A binder for this site on a MarR family winged helix-turn-helix transcriptional regulator from Pseudomonadota faces a chemically mixed surface. Arginines and a lysine lie among glutamates, small polar side chains and a few nonpolar ones, spread over helices and loops. The problem is to cover this surface while compensating its polar groups for the water they lose.

Target sequence: MPDVNVTDKRISSPDPLVELADVTLRVARKLRGYPLQDPQIVPLSQLECLVLLHVERYPGVTPGDLGEELRLRSSNASTALRGLVEKGQLERRADESDGRIARLFLTPQAQHSIKTVRDTWRGLLAQAGLSGSDVLITLRTLTALDTSLAEP

The starting minibinder, 94 residues long: MSKKLKKLFKALEDALDYGEEVLKIAKTDIPKFNEEDYFAQERFFDLVQDFEEQVEKDKKSLSKKDKKQIKKILKRFRKNYDKSNKILLKAFKQ

Folding the sequences together gives this model.
Amino acid sequence: MPDVNVTDKRISSPDPLVELADVTLRVARKLRGYPLQDPQIVPLSQLECLVLLHVERYPGVTPGDLGEELRLRSSNASTALRGLVEKGQLERRADESDGRIARLFLTPQAQHSIKTVRDTWRGLLAQAGLSGSDVLITLRTLTALDTSLAEP
Amino acid sequence: MSKKLKKLFKALEDALDYGEEVLKIAKTDIPKFNEEDYFAQERFFDLVQDFEEQVEKDKKSLSKKDKKQIKKILKRFRKNYDKSNKILLKAFKQ
């Protein structure tokens, strides 16, 4: 280290908040990348993932209700849905009482992919050997950050 | 168009010009799927979301010419996304 005052944070030591941001980004990149090594997992954007997970939670949601709930403008909503259908992740089914109403469901391929991603994350994180208390503390901290940070 | 909407229109236009050039190259050398592809798609959706939100804010002041330009650029976005999606699916199968 150069001859600097140890109390000068610009020079002598890493800022733990900056370090936290850097490490979090590196972990996130690994979590995104490992499932994509499985050739059965079709690559999706974050918007497509958001839509897919919403349909998982609300099977049979209409495109209109999905767009409203996720606060998507019509171009993004229609584009993401068409893409997910073309990628084999969603299917449209006619409503039983009114055949003009389309309802959205996950395909078996999408259900398998979601399970595979979750299993990959579970395995990857388990190999780190973290204690249960460390996992819970980390989850609490990251949840607090996610809640307090505004959307860009 | 308002000043803010003109800036968003220009940003979307620039992104589409770039994306269309990338697609020309990709047809001769199918791109590998990677983090850059995720980031590029994310930026497109973000730009379109911001753009359409501003269009809604400005809707009472939009001329017929403005509305035609807006419809055209959103059609360019959909076309660009559809083409990139087909290339991505081909690369995934390889």
């Amino acid at each position: 280290m150069p001859d600097v005052n140890v109390t000068d944070k610009r020079i002598s030591s890493p800022d733990p908040l900056v370090e936290l941001a850097d490490v979090t980004l590196r972990v996130a990149r690994k979590l995104r990348g490992y499932p994509l090594q499985d050739p059965q997992i079709v690559p999706l954007s974050q918007l497509e993932c958001l839509v897919l997970l919403h349909v998982e939670r609300y099977p049979g949601v209409t495109p209109g209700d999905l767009g409203e709930e996720l606060r998507l403008r019509s171009s993004n909503a229609s584009t993401a849905l068409r893409g997910l259908v073309e990628k084999g992740q969603l299917e449209r089914r006619a409503d039983e009482s009114d055949g003009r109403i389309a309802r959205l469901f996950l395909t078996p391929q999408a259900q398998h992919s979601i399970k595979t991603v979750r299993d990959t994350w579970r395995g990857l994180l388990a190999q780190a050997g973290l204690s249960g208390s460390d996992v819970l503390i980390t989850l609490r901290t990251l949840t607090a950050l996610d809640t307090s940070l505004a959307e860009p | 168009m308002s000043k803010k909407l003109k800036k968003l229109f220009k940003a979307l236009e620039d992104a589409l010009d770039y994306g269309e050039e990338v697609l020309k190259i990709a047809k001769t050398d199918i791109p590998k799927f990677n983090e850059e592809d995720y980031f590029a798609q994310e930026r497109f959706f973000d730009l379109v979301q911001d753009f359409e939100e501003q269009v809604e804010k400005d809707k009472k002041s939009l001329s017929k010419k403005d509305k035609k330009q807006i419809k055209k650029i959103l059609k360019r976005f959909r076309k660009n996304y559809d083409k990139s999606n087909k290339i991505l699916l081909k690369a995934f199968k390889q």

Every structure and effect described here is computed rather than measured. Each variant is made from and compared with the template, the best design up to that point.

## Variant 1: E53Y and F77H

E53Y with F77H is a predicted loss for binding. The edits replace an acid on binder helix 2 with an aromatic residue and make a ring on helix 3 more polar. Neither the start nor the variant can be placed reliably on the target, so no contact explains the result. The start remains the template.

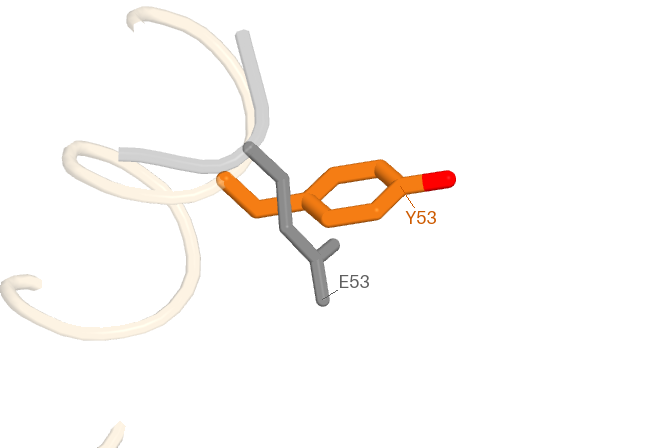
E53Y, with the old binder laid onto the new pose, the old side chain gray and the new one orange; target residues, blue elsewhere, are too distant to draw. Here and below, any dashes link polar atoms that lie close in one sampled model; the text counts only contacts that most of the models share.

## Variant 2: E42N and F77Y

With E42N and F77Y, predicted binding is greatly enhanced, and a well-defined complex appears. On binder helix 2, the neutral amide of N42 hydrogen-bonds to the backbone of target Q46. On helix 3, Y77 rests against target S75 and T79 and hydrogen-bonds to N76. Both new side chains can donate a hydrogen bond where the old ones cannot, so either may contribute. Both edits enter the template.

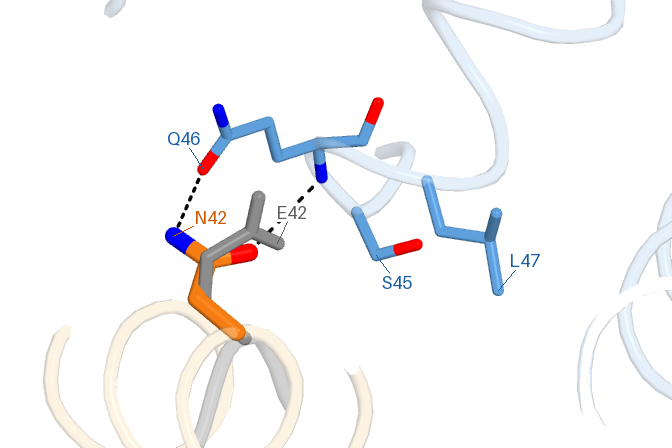
E42N beside target S45, Q46 and L47.

## Variant 3: N42Q and L89Q

What N42Q and L89Q do to modelled binding is weaken it sharply. The longer Q42 keeps the bond to the backbone of target Q46 and adds one to that of L47. On binder helix 3, L89 lies against target V42, E86 and K87, whereas the polar Q89 only grazes V42, P43 and K87. Contacts also rearrange around binder F33, N34 and Y38. Lost nonpolar packing may outweigh the extra hydrogen bond, though the edits cannot be separated.

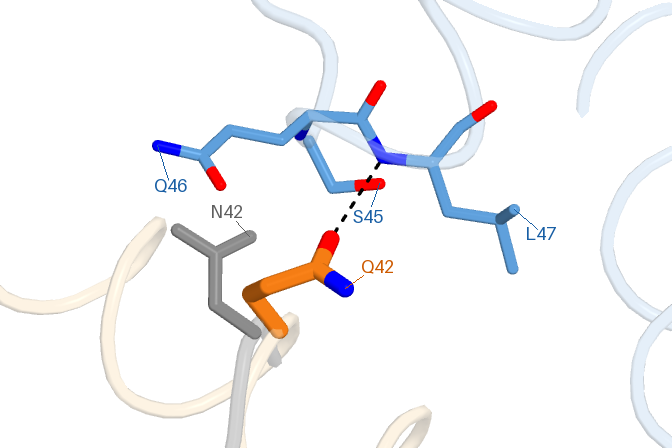
N42Q beside target S45, Q46 and L47.

## Variant 4: E35W and Y77A

E35W with Y77A is a large loss for computed binding. In the template, E35 on helix 2 forms a salt bridge with target R29, and Y77 engages target S75, N76 and T79. The variant has no dependable placement, plausibly because it gives up both a complementary charge and a hydrogen-bonding ring.

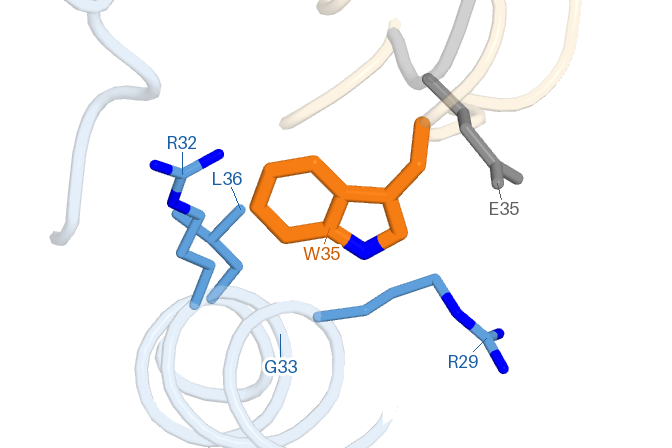
E35W with target R29, R32, G33 and L36.

## Variant 5: E56K and R78D

In the E56K, R78D variant, expected binding is much diminished. Binder E56, on helix 2, originally brushes target R73, while binder R78, on helix 3, sits near the like charge of target R82. Reversing both charges might relieve one repulsion and create another, but the resulting complex is too uncertain to show either.

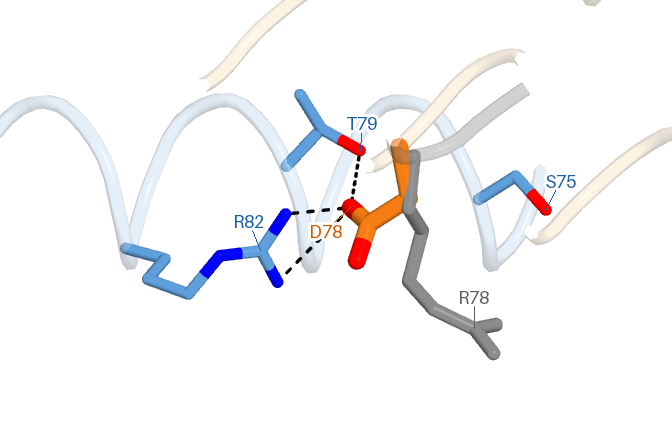
R78D with target S75, T79 and R82.

## Variant 6: L88V and L89Y

L88V and L89Y are predicted to weaken binding greatly. On binder helix 3, L88 covers target P43, and L89 meets target V42, E86 and K87. No clear binding mode survives the edits. Valine has less reach than leucine and favors helices less, while tyrosine may be too bulky for the neighboring position.

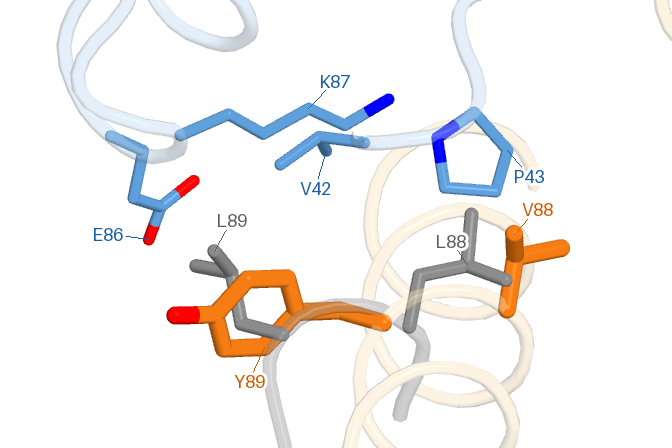
L88V and L89Y with target V42, P43, E86 and K87.

## Variant 7: Q49R and L88M

Q49R with L88M is a heavy loss for predicted binding. Q49, on binder helix 2, hydrogen-bonds to target N76 and to the backbone of R71 and R73, while binder L88 contacts target P43. The variant's position is unresolved. Arginine probably cannot reproduce the amide's bonds and brings positive charge to a basic loop, although the flexible methionine may share the blame.

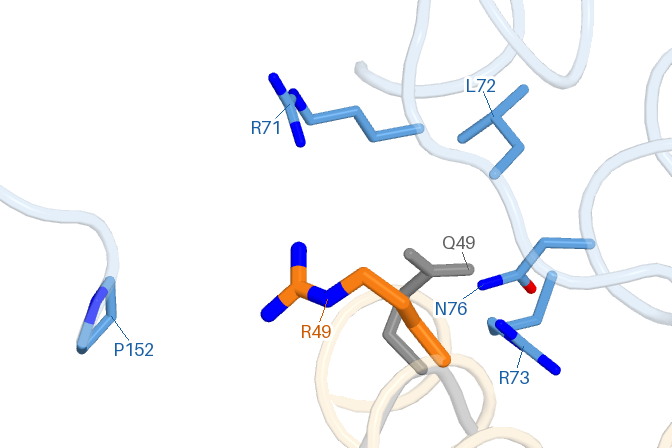
Q49R, laid onto the template's pose, with target R71, L72, R73, N76 and P152.

## Variant 8: E56D and L74P

With E56D and L74P, modelled binding is severely diminished. Binder E56 and L74 make only glancing contact with target R73 and S75, respectively, yet the variant finds no reliable fit. The cause may lie in the binder's fold, since proline lacks the backbone NH needed to continue the hydrogen bonding of helix 3.

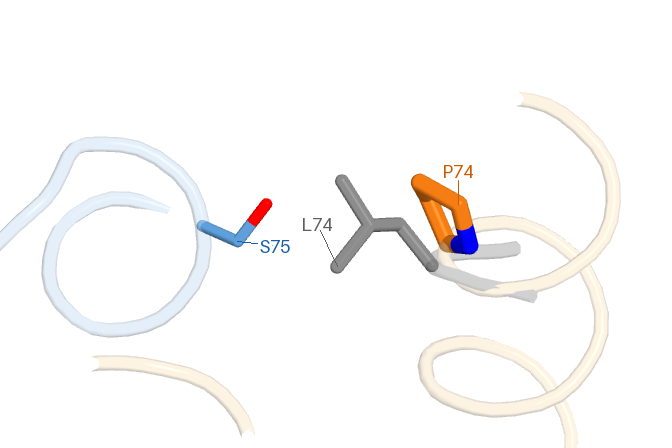
L74P, laid onto the template's pose, near target S75.

## Variant 9: D82Y and F92W

What D82Y and F92W do to computed binding is weaken it markedly. On the template's helix 3, D82 forms a salt bridge with target R82, despite lying near target E86, and F92 touches target P43. The edited binder has no trustworthy placement. Losing the ion pair and accommodating two larger side chains are both possible costs.

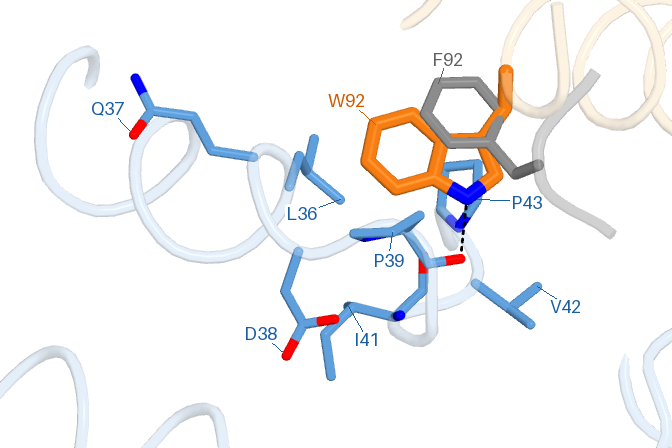
F92W with target L36, Q37, D38, P39, I41, V42 and P43.

## Variant 10: F44L and L89I

F44L with L89I is a predicted gain for binding. Position 44, on binder helix 2, has no consistent target contact before or after. I89 keeps leucine's nonpolar character and its packing against target E86 and K87, but leaves V42.

Elsewhere, binder Y38 gains a hydrogen bond to the backbone of target R32 and contact with Y34 and P35. Binder N34, Y77 and Y81 lose packing against target P43, T79 and E48, respectively. The edited residues' own contacts do not explain the gain, which may reflect a subtle reseating of the binder. Both edits are carried forward in the new template.

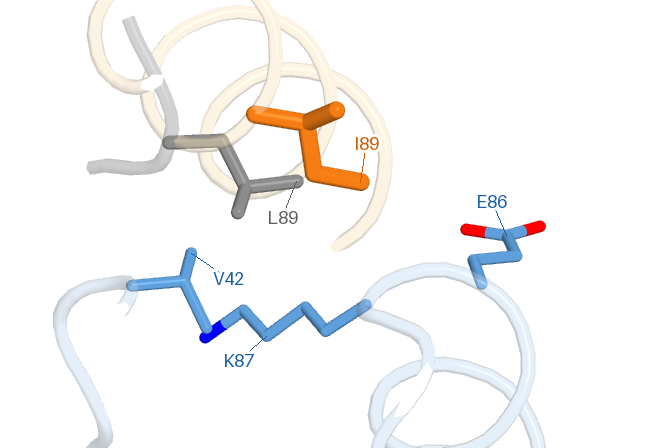
L89I with target V42, E86 and K87.

## Variant 11: N85Q and I89R

In the N85Q, I89R variant, expected binding is greatly diminished. N85, on binder helix 3, hydrogen-bonds to target E86 and K87, the same pair that I89 rests against. Afterward the complex is poorly defined. The longer amide may overshoot its partners, and arginine puts a positive charge where isoleucine lies beside target K87.

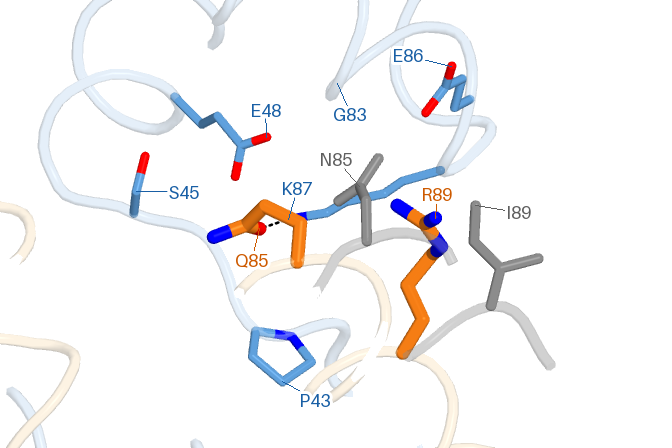
N85Q and I89R with target P43, S45, E48, G83, E86 and K87.

## Variant 12: Y38F and F92A

Y38F and F92A weaken predicted binding. On binder helix 2, F38 retains the ring's contacts and adds target G33, but without the hydroxyl it loses the bond to the backbone of target R32. Binder F92 spans target Q40, I41 and V42 in this template, whereas A92 reaches only V42. Either the lost bond or the reduced loop coverage could account for the decline.

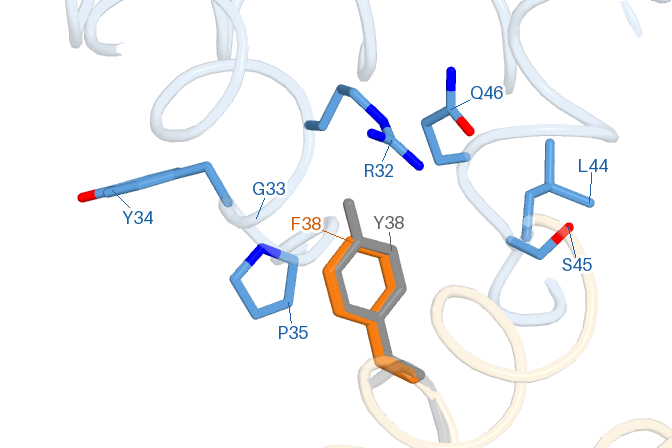
Y38F with target R32, G33, Y34, P35, L44, S45 and Q46.

## Variant 13: R78K and F92A

R78K with F92A is a loss for modelled binding. Binder R78 lies along target T79 and R82, while the shorter K78 only skims R82. A92 again keeps just target V42. A new hydrogen bond from binder Y81 to the backbone of target T79 apparently does not make up for the reduced packing.

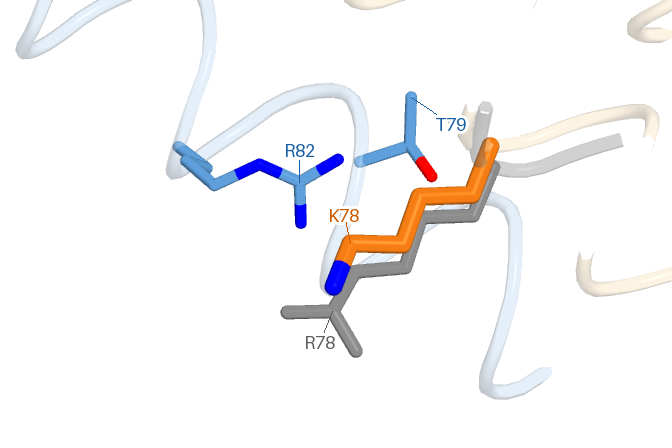
R78K beside target T79 and R82.

## Variant 14: R78N and F92V

With R78N and F92V, computed binding is diminished. N78 removes the like-charge pairing with target R82 but scarcely reaches that residue or T79. V92 holds target I41 and V42 and loses Q40. Although binder Y77 and I89 regain contact with target T79 and V42, respectively, the result again suggests that reach matters at one or both edited positions.

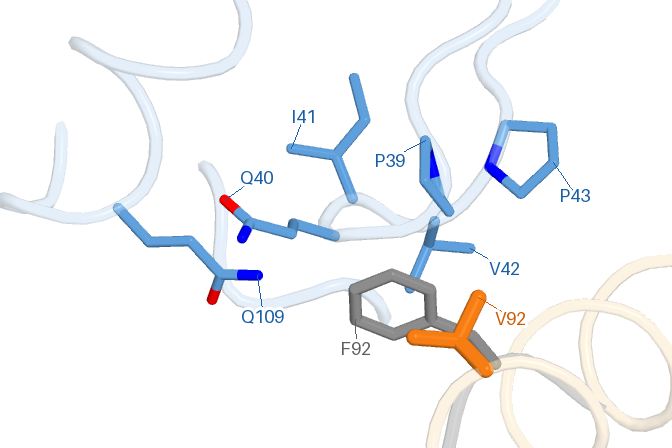
F92V with target P39, Q40, I41, V42, P43 and Q109.

## Variant 15: E56P and Y81Q

What E56P and Y81Q do to predicted binding is weaken it severely. P56, like the glutamate, just brushes target R73. On binder helix 3, Q81 stays against target T79 but lacks tyrosine's hydrogen bond to target E48. The binder shifts, parting its Y38 from target Y34 and P35 and its F39 from target G33. The missing bond, a proline distortion of helix 2, or both could be responsible.

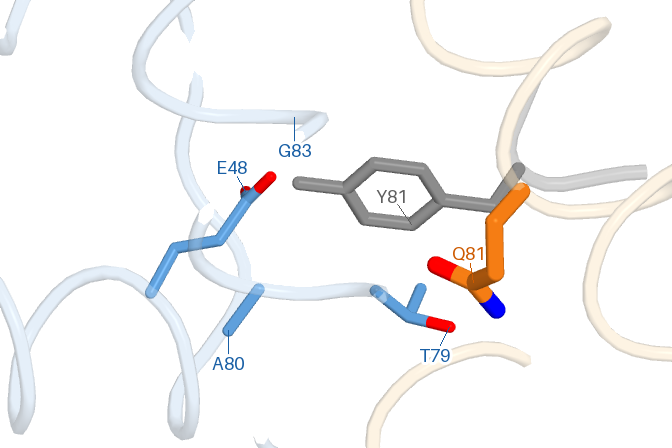
Y81Q with target E48, T79, A80 and G83.

## Variant 16: E52D and F92W

E52D with F92W is a large loss for expected binding. E52, on binder helix 2, hydrogen-bonds to the backbone of target S74 and S75 and to the S75 side chain. One methylene shorter, D52 loses the S74 bond and the packing against S75. W92 trades target Q40 for Q109. Binder N42 gains a bond to target Q46, but binder Y38 loses its bond to target R32 and its contact with Y34 and P35. Chemically conservative edits can apparently upset the fit through size alone.

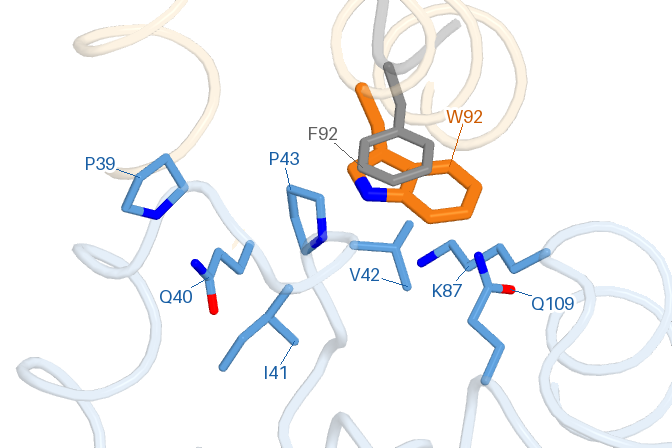
F92W with target P39, Q40, I41, V42, P43, K87 and Q109.

## The resulting design and the site's preferences

The best design is variant 10, which carries E42N, F44L, F77Y and L89I. It is predicted to bind far better than the start, through a confidently modelled interface.

Final sequence: MSKKLKKLFKALEDALDYGEEVLKIAKTDIPKFNEEDYFAQNRLFDLVQDFEEQVEKDKKSLSKKDKKQIKKILKRYRKNYDKSNKILIKAFKQ

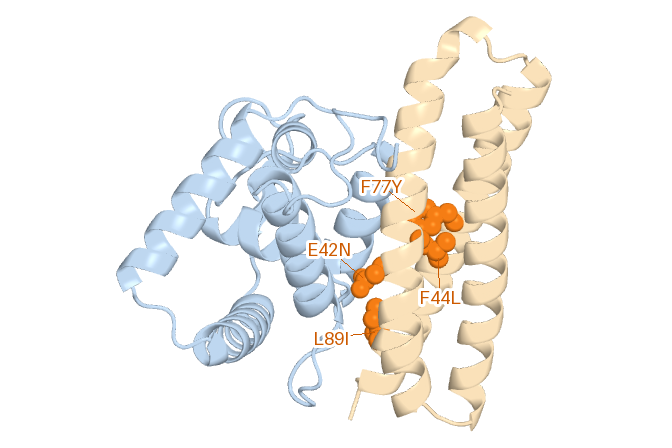
The final complex, with the target pale blue, the binder pale orange and the side chains that differ from the start as orange spheres.

The predictions favor two binder helices that combine hydrogen bonding with nonpolar cover. Because the edits come in pairs, preferences at single positions are inferences.

On helix 2, the favored side chains reach the target's backbone: tyrosine at 38 for target R32, asparagine at 42 for Q46, glutamine at 49 for R71 and R73, and glutamate at 52 for S74 and S75. Binder F39 and F45 add packing and binder D46 pairs with target R32, though no variant tests these three.

On helix 3, the predictions favor tyrosines at 77 and 81 to bond with target N76 and E48, a long arginine at 78, an acid at 82 facing target R82, and a short amide at 85 for target E86 and K87. Nonpolar residues finish the helix, with binder I89 against that same pair and binder L88 and F92 over the target loop from Q40 to P43.

The predictions disfavor proline within either helix, polar or bulky replacements at binder position 89, residues smaller or larger than phenylalanine at 92, and changes in the length of side chains that already reach their hydrogen-bond partners.